# Recognition of an F420-dependent oxidoreductase by a helical minibinder

A glutamine in a short helical stretch stood out in the site on this target, a TIGR03668 family PPOX class F420-dependent oxidoreductase from the Terrabacteria group. Although polar, it lay among aromatic and other nonpolar side chains from both helices of a 63-residue minibinder.

Target sequence: MPTLAPEEARRRFASATVAYLATLRADGTAALVPIVFEVIGDRVVSLIDPKPKRTPELARLRHIARDPRVALLVDHYEDDWELLWWARAEGVARVVGEGPEREEAMRRLRSKYPQYEALDDPFGDAIVVQVARWSGWSAS

Starting binder: SEELKKELKKVFDKAFREFIKEMAKMQKEAVESGSEDAEDEVAVIHTHMMAVFPKIYKAVFEN

Structure prediction before any mutation:
């Protein structure tokens, strides 16, 4: 059957390199942006882009602060349609500053994206999504 | 050879630092403009470039 069990959806989600994050605007419409991320248990973590001095807050951070409900999607598309799949995480997001949780996210992201080793700690806060539901679909 | 890998890694690390520095400038300008479309463009460029690096890094420098 093409519907994935939650643990398989999480496993496939974790295998992807890019996810698409959906947040809610004040008027209830969705905003979508691509992110790099890591999966830690039932959490999806991402670090905020570099934060130069006196930079206004990102739209997605303002959306999360107002309404923390989010969804994330990864997909696998290729010419062999029997190998297609997608996976989705739904939950609530938090913005986390300096501290142990951000340090864990940074360590895991540096392992997944080893180019980060060239940088000290250039990034701002972390987005941490506590996943309430993993779901997905696979052509085979 | 290990010597070649170390030399190439230095070049690659420098290029990556410059890329991140430029992305930070573009991000600041996009946010200051008030345009979500501008922020989205920066996010697309950043994310897709970040997604390419792990494959290159592992194949070339960690094998």
């Amino acid at each position: 059957m093409p519907t994935l069990a939650p643990e398989e959806a999480r496993r496939r989600f974790a295998s992807a390199t890019v996810a698409y994050l959906a947040t809610l605007r004040a008027d209830g419409t969705a905003a979508l942006v691509p992110i790099v991320f890591e999966v830690i248990g039932d959490r999806v973590v991402s670090l905020i882009d570099p934060k130069p001095k006196r930079t206004p807050e990102l739209a997605r951070l303002r959306h999360i602060a107002r309404d923390p409900r989010v969804a994330l999607l990864v997909d696998h598309y290729e010419d062999d349609w029997e190998l297609l799949w997608w996976a989705r995480a739904e939950g609530v997001a938090r913005v986390v500053g300096e501290g142990p949780e951000r340090e864990e996210a940074m360590r895991r992201l540096r392992s997944k994206y080893p180019q980060y080793e060239a940088l000290d700690d250039p990034f701002g806060d972390a987005i941490v999504v506590q996943v309430a539901r993993w779901s997905g679909w696979s052509a085979s | 050879s290990e010597e070649l890998k170390k030399e190439l890694k230095k070049v690659f690390d420098k290029a990556f630092r410059e890329f991140i520095k430029e992305m930070a400038k573009m991000q600041k300008e996009a946010v200051e403009s008030g345009s979500e479309d501008a922020e989205d463009e920066v996010a697309v460029i950043h994310t897709h470039m970040m997604a390419v690096f792990p494959k290159i890094y592992k194949a070339v420098f960690e094998n």

That glutamine was the target's Gln115. Each mutant below carried one swap in the current lead, meaning the best design up to that point. All structures and binding effects described here were predicted by computation, and none was measured in a laboratory.

## 1. His46Lys

In the binder's second helix, His46 lay against the target's Asp49 and hydrogen-bonded to it. With lysine in its place, predicted binding was essentially unchanged, and the starting design remained the lead. Lys46 formed a salt bridge with Asp49, but binder Glu32 left target Pro56, so gain and loss may have cancelled.

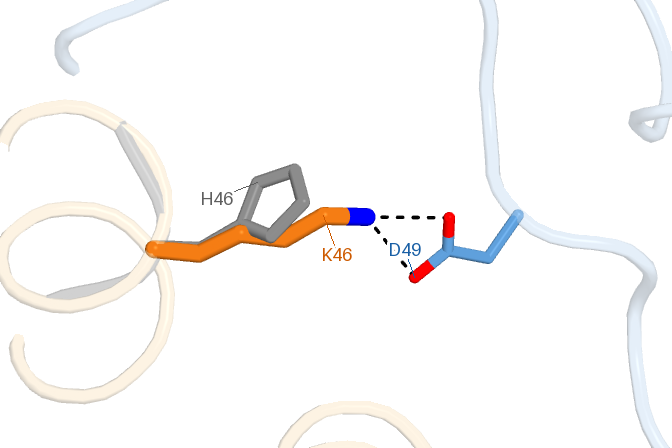
His46Lys beside target Asp49, with the old side chain gray, the new one orange and the target's residues blue. Each close-up shows one of several predicted models, with close polar atoms joined by dashes; the discussion ignores those that don't recur across predictions.

## 2. Phe12Tyr

This swap added a hydroxyl to Phe12, a first-helix residue with no steady target contact. Computed binding went up, and the mutant became the current lead. Tyr12 rested against target Gln115, whose amide may have suited a ring with a polar edge. Binder Met50 also reached target Val36, while binder Glu32, Pro54 and Tyr57 gave up some packing.

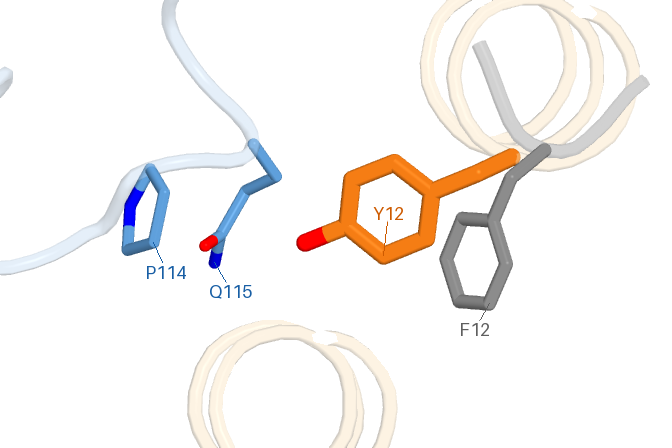
Phe12Tyr with target Pro114 and Gln115.

## 3. Thr47Tyr

Tyrosine replaced the second helix's Thr47, which nestled against target Val18, Pro34 and Ile35 and hydrogen-bonded to the Pro34 backbone. The mutant ranked worse. Tyr47 still touched Val18 and Pro34 but lost Ile35 and the hydrogen bond, and new packing elsewhere did not compensate. The long ring probably carried its hydroxyl beyond the backbone partner.

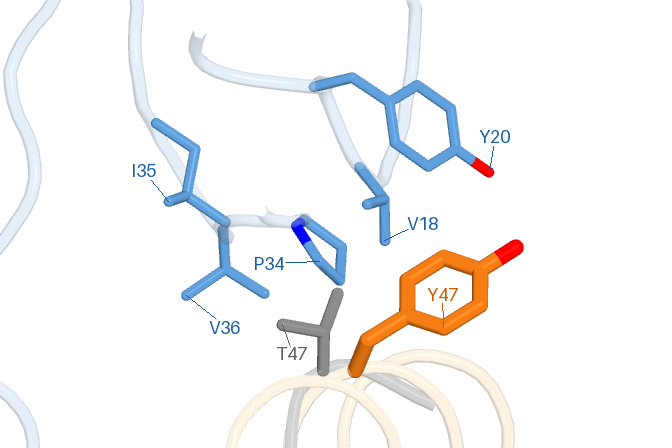
Thr47Tyr with target Val18, Tyr20, Pro34, Ile35 and Val36.

## 4. Glu36Ile

Early in the second helix, Glu36 formed a salt bridge with target Arg25 and touched target Ala59. On its replacement by isoleucine, computed binding went down sharply. Ile36 kept only the Ala59 contact, the binder shifted, and packing was lost further along the helix. The charge pair had probably helped hold that helix in position.

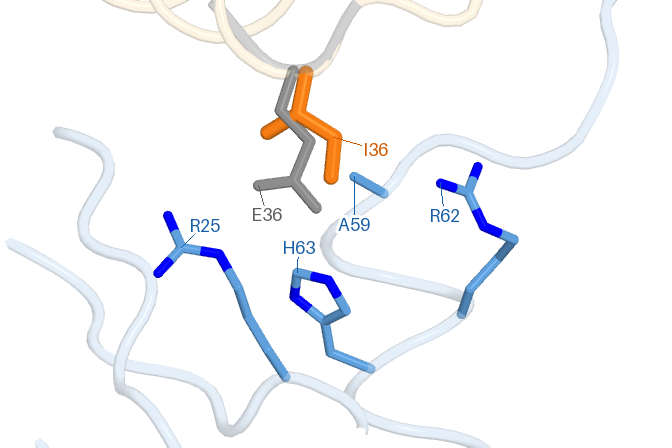
Glu36Ile with target Arg25, Ala59, Arg62 and His63.

## 5. Tyr57Ser

Tyr57, late in the second helix, only grazed target Pro114 before it was shortened to serine. This mutant was predicted to bind worse. Ser57 made no lasting contact with the target, although the loss of so light a touch did not fully explain the result.

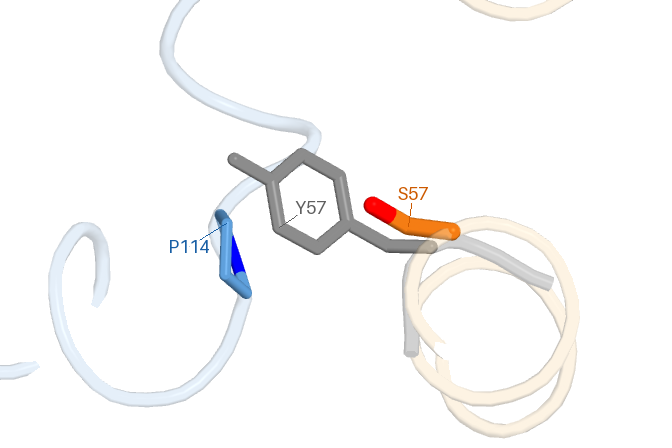
Tyr57Ser with target Pro114.

## 6. Glu39Phe

Phenylalanine took the place of the second helix's Glu39, which lay against target Leu58 and Ala59 and hydrogen-bonded to the Ala59 backbone. Predicted binding was greatly reduced. The binder could not be placed reliably, so its new contacts were unknown. Plausibly, a bulky ring fitted poorly where a carboxylate had met the backbone.

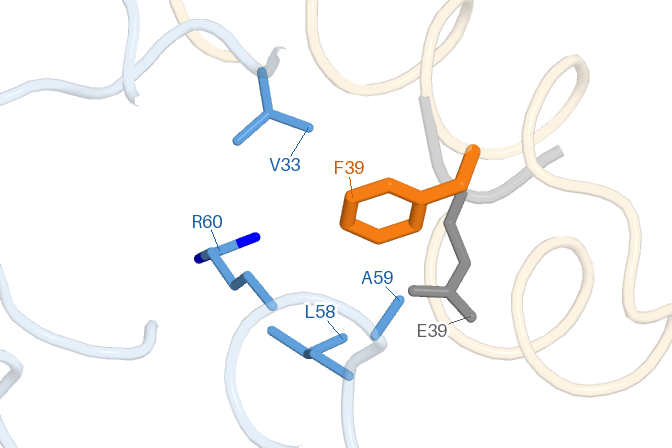
Glu39Phe with target Val33, Leu58, Ala59 and Arg60.

## 7. Phe16Ser

From the first helix, Phe16 pressed against target Gln115, Tyr116 and Leu119. The serine mutant ranked lower than the current lead. Ser16 reached only Gln115, suggesting that the ring had been useful for covering the nonpolar surfaces of Tyr116 and Leu119.

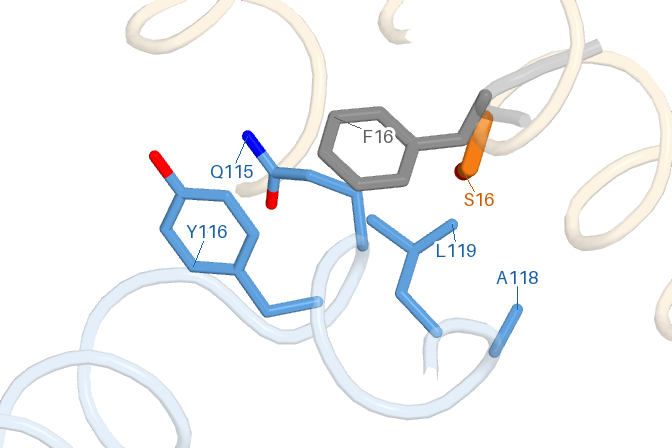
Phe16Ser with target Gln115, Tyr116, Ala118 and Leu119.

## 8. Ala24Phe

The first helix's Ala24, which just brushed target Pro50, was enlarged to phenylalanine. Computed binding stayed about level, and the swap was not kept. The ring lay against target Pro50 and Pro52, but binder His46 lost its hydrogen bond to target Asp49, perhaps offsetting the added packing.

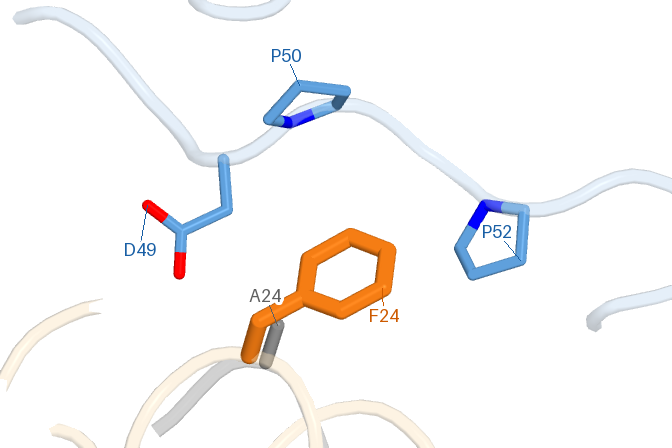
Ala24Phe with target Asp49, Pro50 and Pro52.

## 9. His46Lys

Lysine again replaced binder His46, which still hydrogen-bonded to target Asp49, now in a lead carrying Tyr12. Predicted binding was improved, and the swap was carried forward. Lys46 made the same salt bridge as before, and this time binder Gln27 also hydrogen-bonded to Asp49. The binder's Glu32 contact, lost in the first attempt, was already absent from this lead. Either difference might explain why the same swap fared differently.

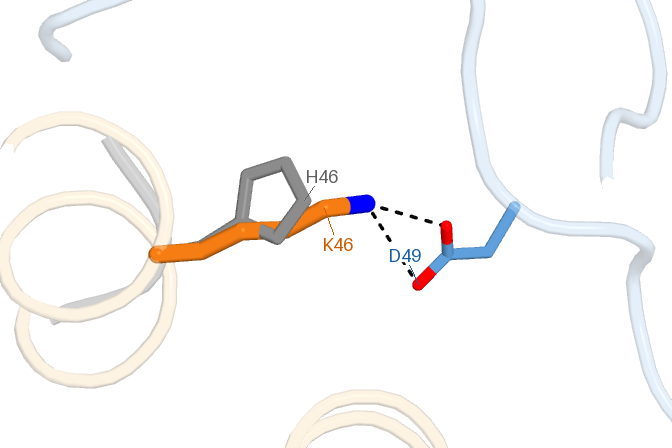
His46Lys with target Asp49.

## 10. Pro54Gln

Pro54 sat within the second helix, against target Gln115, and was exchanged for glutamine. The mutant ranked far better and became the current lead. Gln54 hydrogen-bonded to target Thr17 and the backbone of target Lys112, and leaned on target Tyr113. Elsewhere, binder Lys9 gained a salt bridge with target Glu117, while binder Arg17 and Tyr57 settled against target Leu119 and Pro114, respectively. The amide offered hydrogen bonds that proline's side chain could not, and removing a proline may also have relieved strain in the helix.

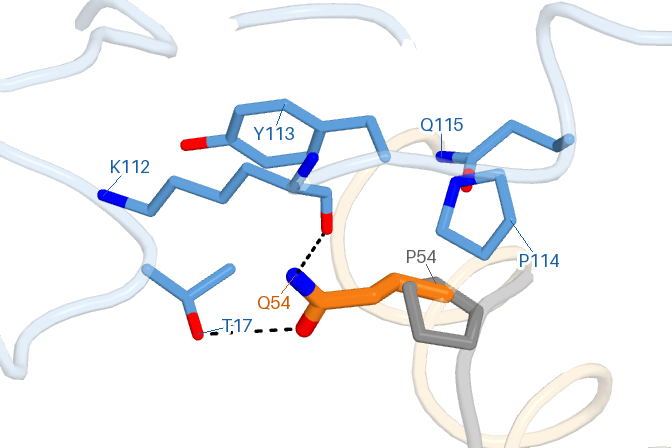
Pro54Gln with target Thr17, Lys112, Tyr113, Pro114 and Gln115.

## 11. Glu36Arg

Arginine reversed the charge of binder Glu36, which by now hydrogen-bonded to target His63 as well as contacting target Arg25 and Ala59. Computed binding went down. Arg36 touched only Arg25, bringing like charges together. Taken with the isoleucine mutant, this pointed to a preference for negative charge here.

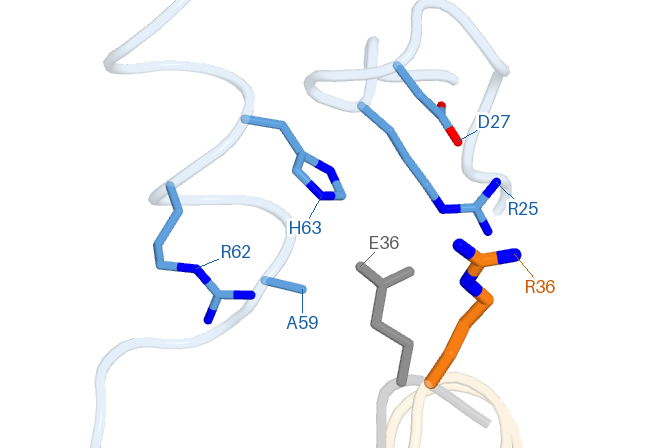
Glu36Arg with target Arg25, Asp27, Ala59, Arg62 and His63.

## 12. Ala43Ser

In the second helix, Ala43 lightly touched target Val33 and Pro34. A swap to serine left predicted binding about the same, and the current lead stood. Ser43 skimmed those residues and target Arg60, its hydroxyl apparently finding no steady partner.

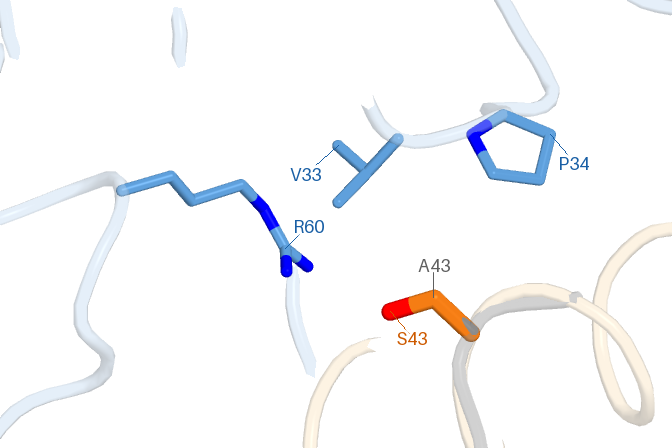
Ala43Ser with target Val33, Pro34 and Arg60.

## 13. Tyr12Gln

Glutamine replaced binder Tyr12, which rested on target Gln115. The design ranked lower. Gln12 had no stable contact, and target Glu117 lost both its salt bridge with binder Lys9 and its packing with binder Tyr57. Since neither phenylalanine nor glutamine engaged the target here, ring and hydroxyl together seemed to matter.

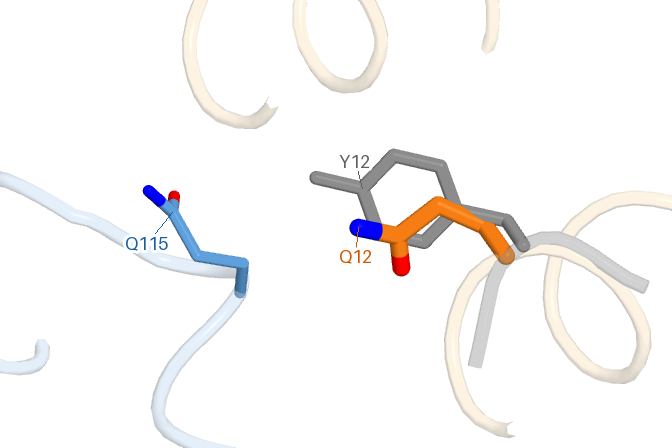
Tyr12Gln with target Gln115.

## 14. Glu62Val

Near the binder's C-terminus, Glu62 made glancing contact with target Pro114. The valine mutant ranked about level with the current lead and was not retained. Val62 had no consistent target contact, suggesting that this position was peripheral.

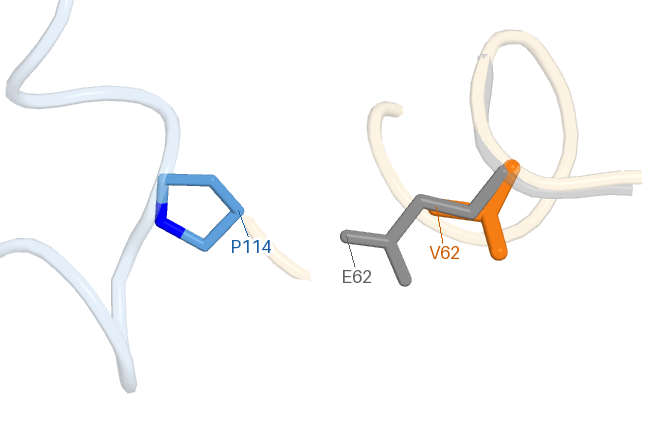
Glu62Val with target Pro114.

## 15. Glu39Leu

Binder Glu39, still lying on target Leu58 and Ala59 and bonded to the latter's backbone, was changed to leucine. Predicted binding was reduced. Leu39 held no steady contact, binder Glu36 parted from target Ala59 and His63, and binder Lys28 left target Pro52. Losing the polar anchor may have loosened this end of the interface.

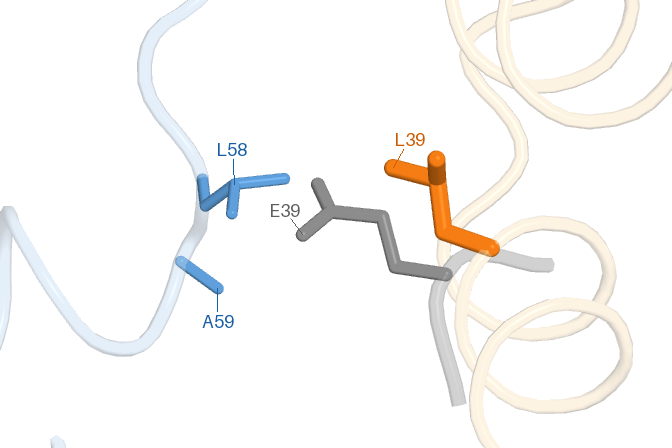
Glu39Leu with target Leu58 and Ala59.

## 16. Phe16Trp

Tryptophan was substituted for binder Phe16, which touched target Gln115, Tyr116 and Leu119. The mutant was predicted to bind worse. Trp16 kept those partners and added a hydrogen bond to the Gln115 backbone, but binder Arg17 and Met50 lost their packing against target Ala118 and Gln115, respectively. Where serine had seemed too small, tryptophan probably crowded its neighbors.

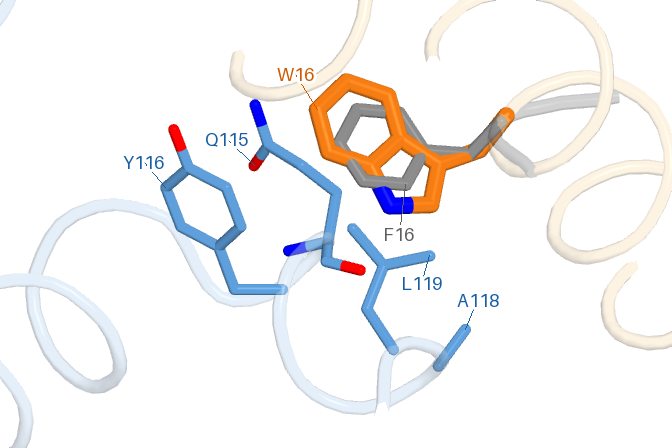
Phe16Trp with target Gln115, Tyr116, Ala118 and Leu119.

## 17. Glu39Met

Methionine, unbranched and of similar length, replaced binder Glu39 against target Leu58 and Ala59. This mutant ranked worse. Met39 preserved that packing but lacked the hydrogen bond to the Ala59 backbone, and binder Lys28 again left target Pro52. With the phenylalanine and leucine mutants, this suggested that nonpolar contact could not substitute for the hydrogen bond.

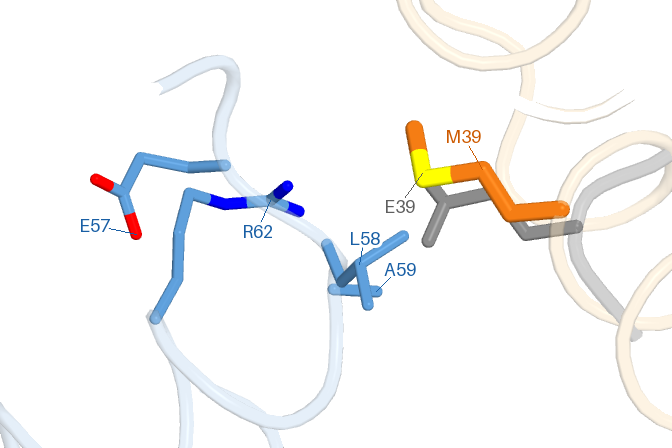
Glu39Met with target Glu57, Leu58, Ala59 and Arg62.

## What the target wanted from a binder

The best design was mutant 10, which combined Phe12Tyr, His46Lys and Pro54Gln. It ranked far higher than the starting binder, and its interface was predicted with confidence.

Final binder: SEELKKELKKVYDKAFREFIKEMAKMQKEAVESGSEDAEDEVAVIKTHMMAVFQKIYKAVFEN

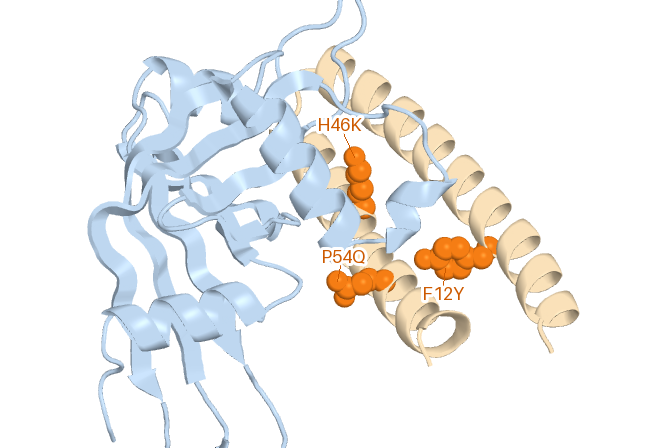
The final complex, with the target pale blue, the binder pale orange and the side chains that differ from the start as orange spheres.

Around the target's Pro114 to Leu119, the predictions favored aromatic binder residues: tyrosine at 12 and 57, and phenylalanine at 16. Along the binder's second helix, they favored matched polar groups. Glu36 and Lys46 complemented the charges of target Arg25 and Asp49, although the lysine helped only in the design carrying Tyr12. Binder Glu39, Thr47 and Gln54 each hydrogen-bonded to target backbone, and the glutamine brought the largest predicted gain.

The predictions disfavored nonpolar residues at binder positions 36 and 39, positive charge at 36, a bulky ring at 47 and proline at 54. They also went against removing the rings at 12, 16 or 57, or enlarging the one at 16. The swaps tried at 24, 43 and 62 made little difference to computed binding.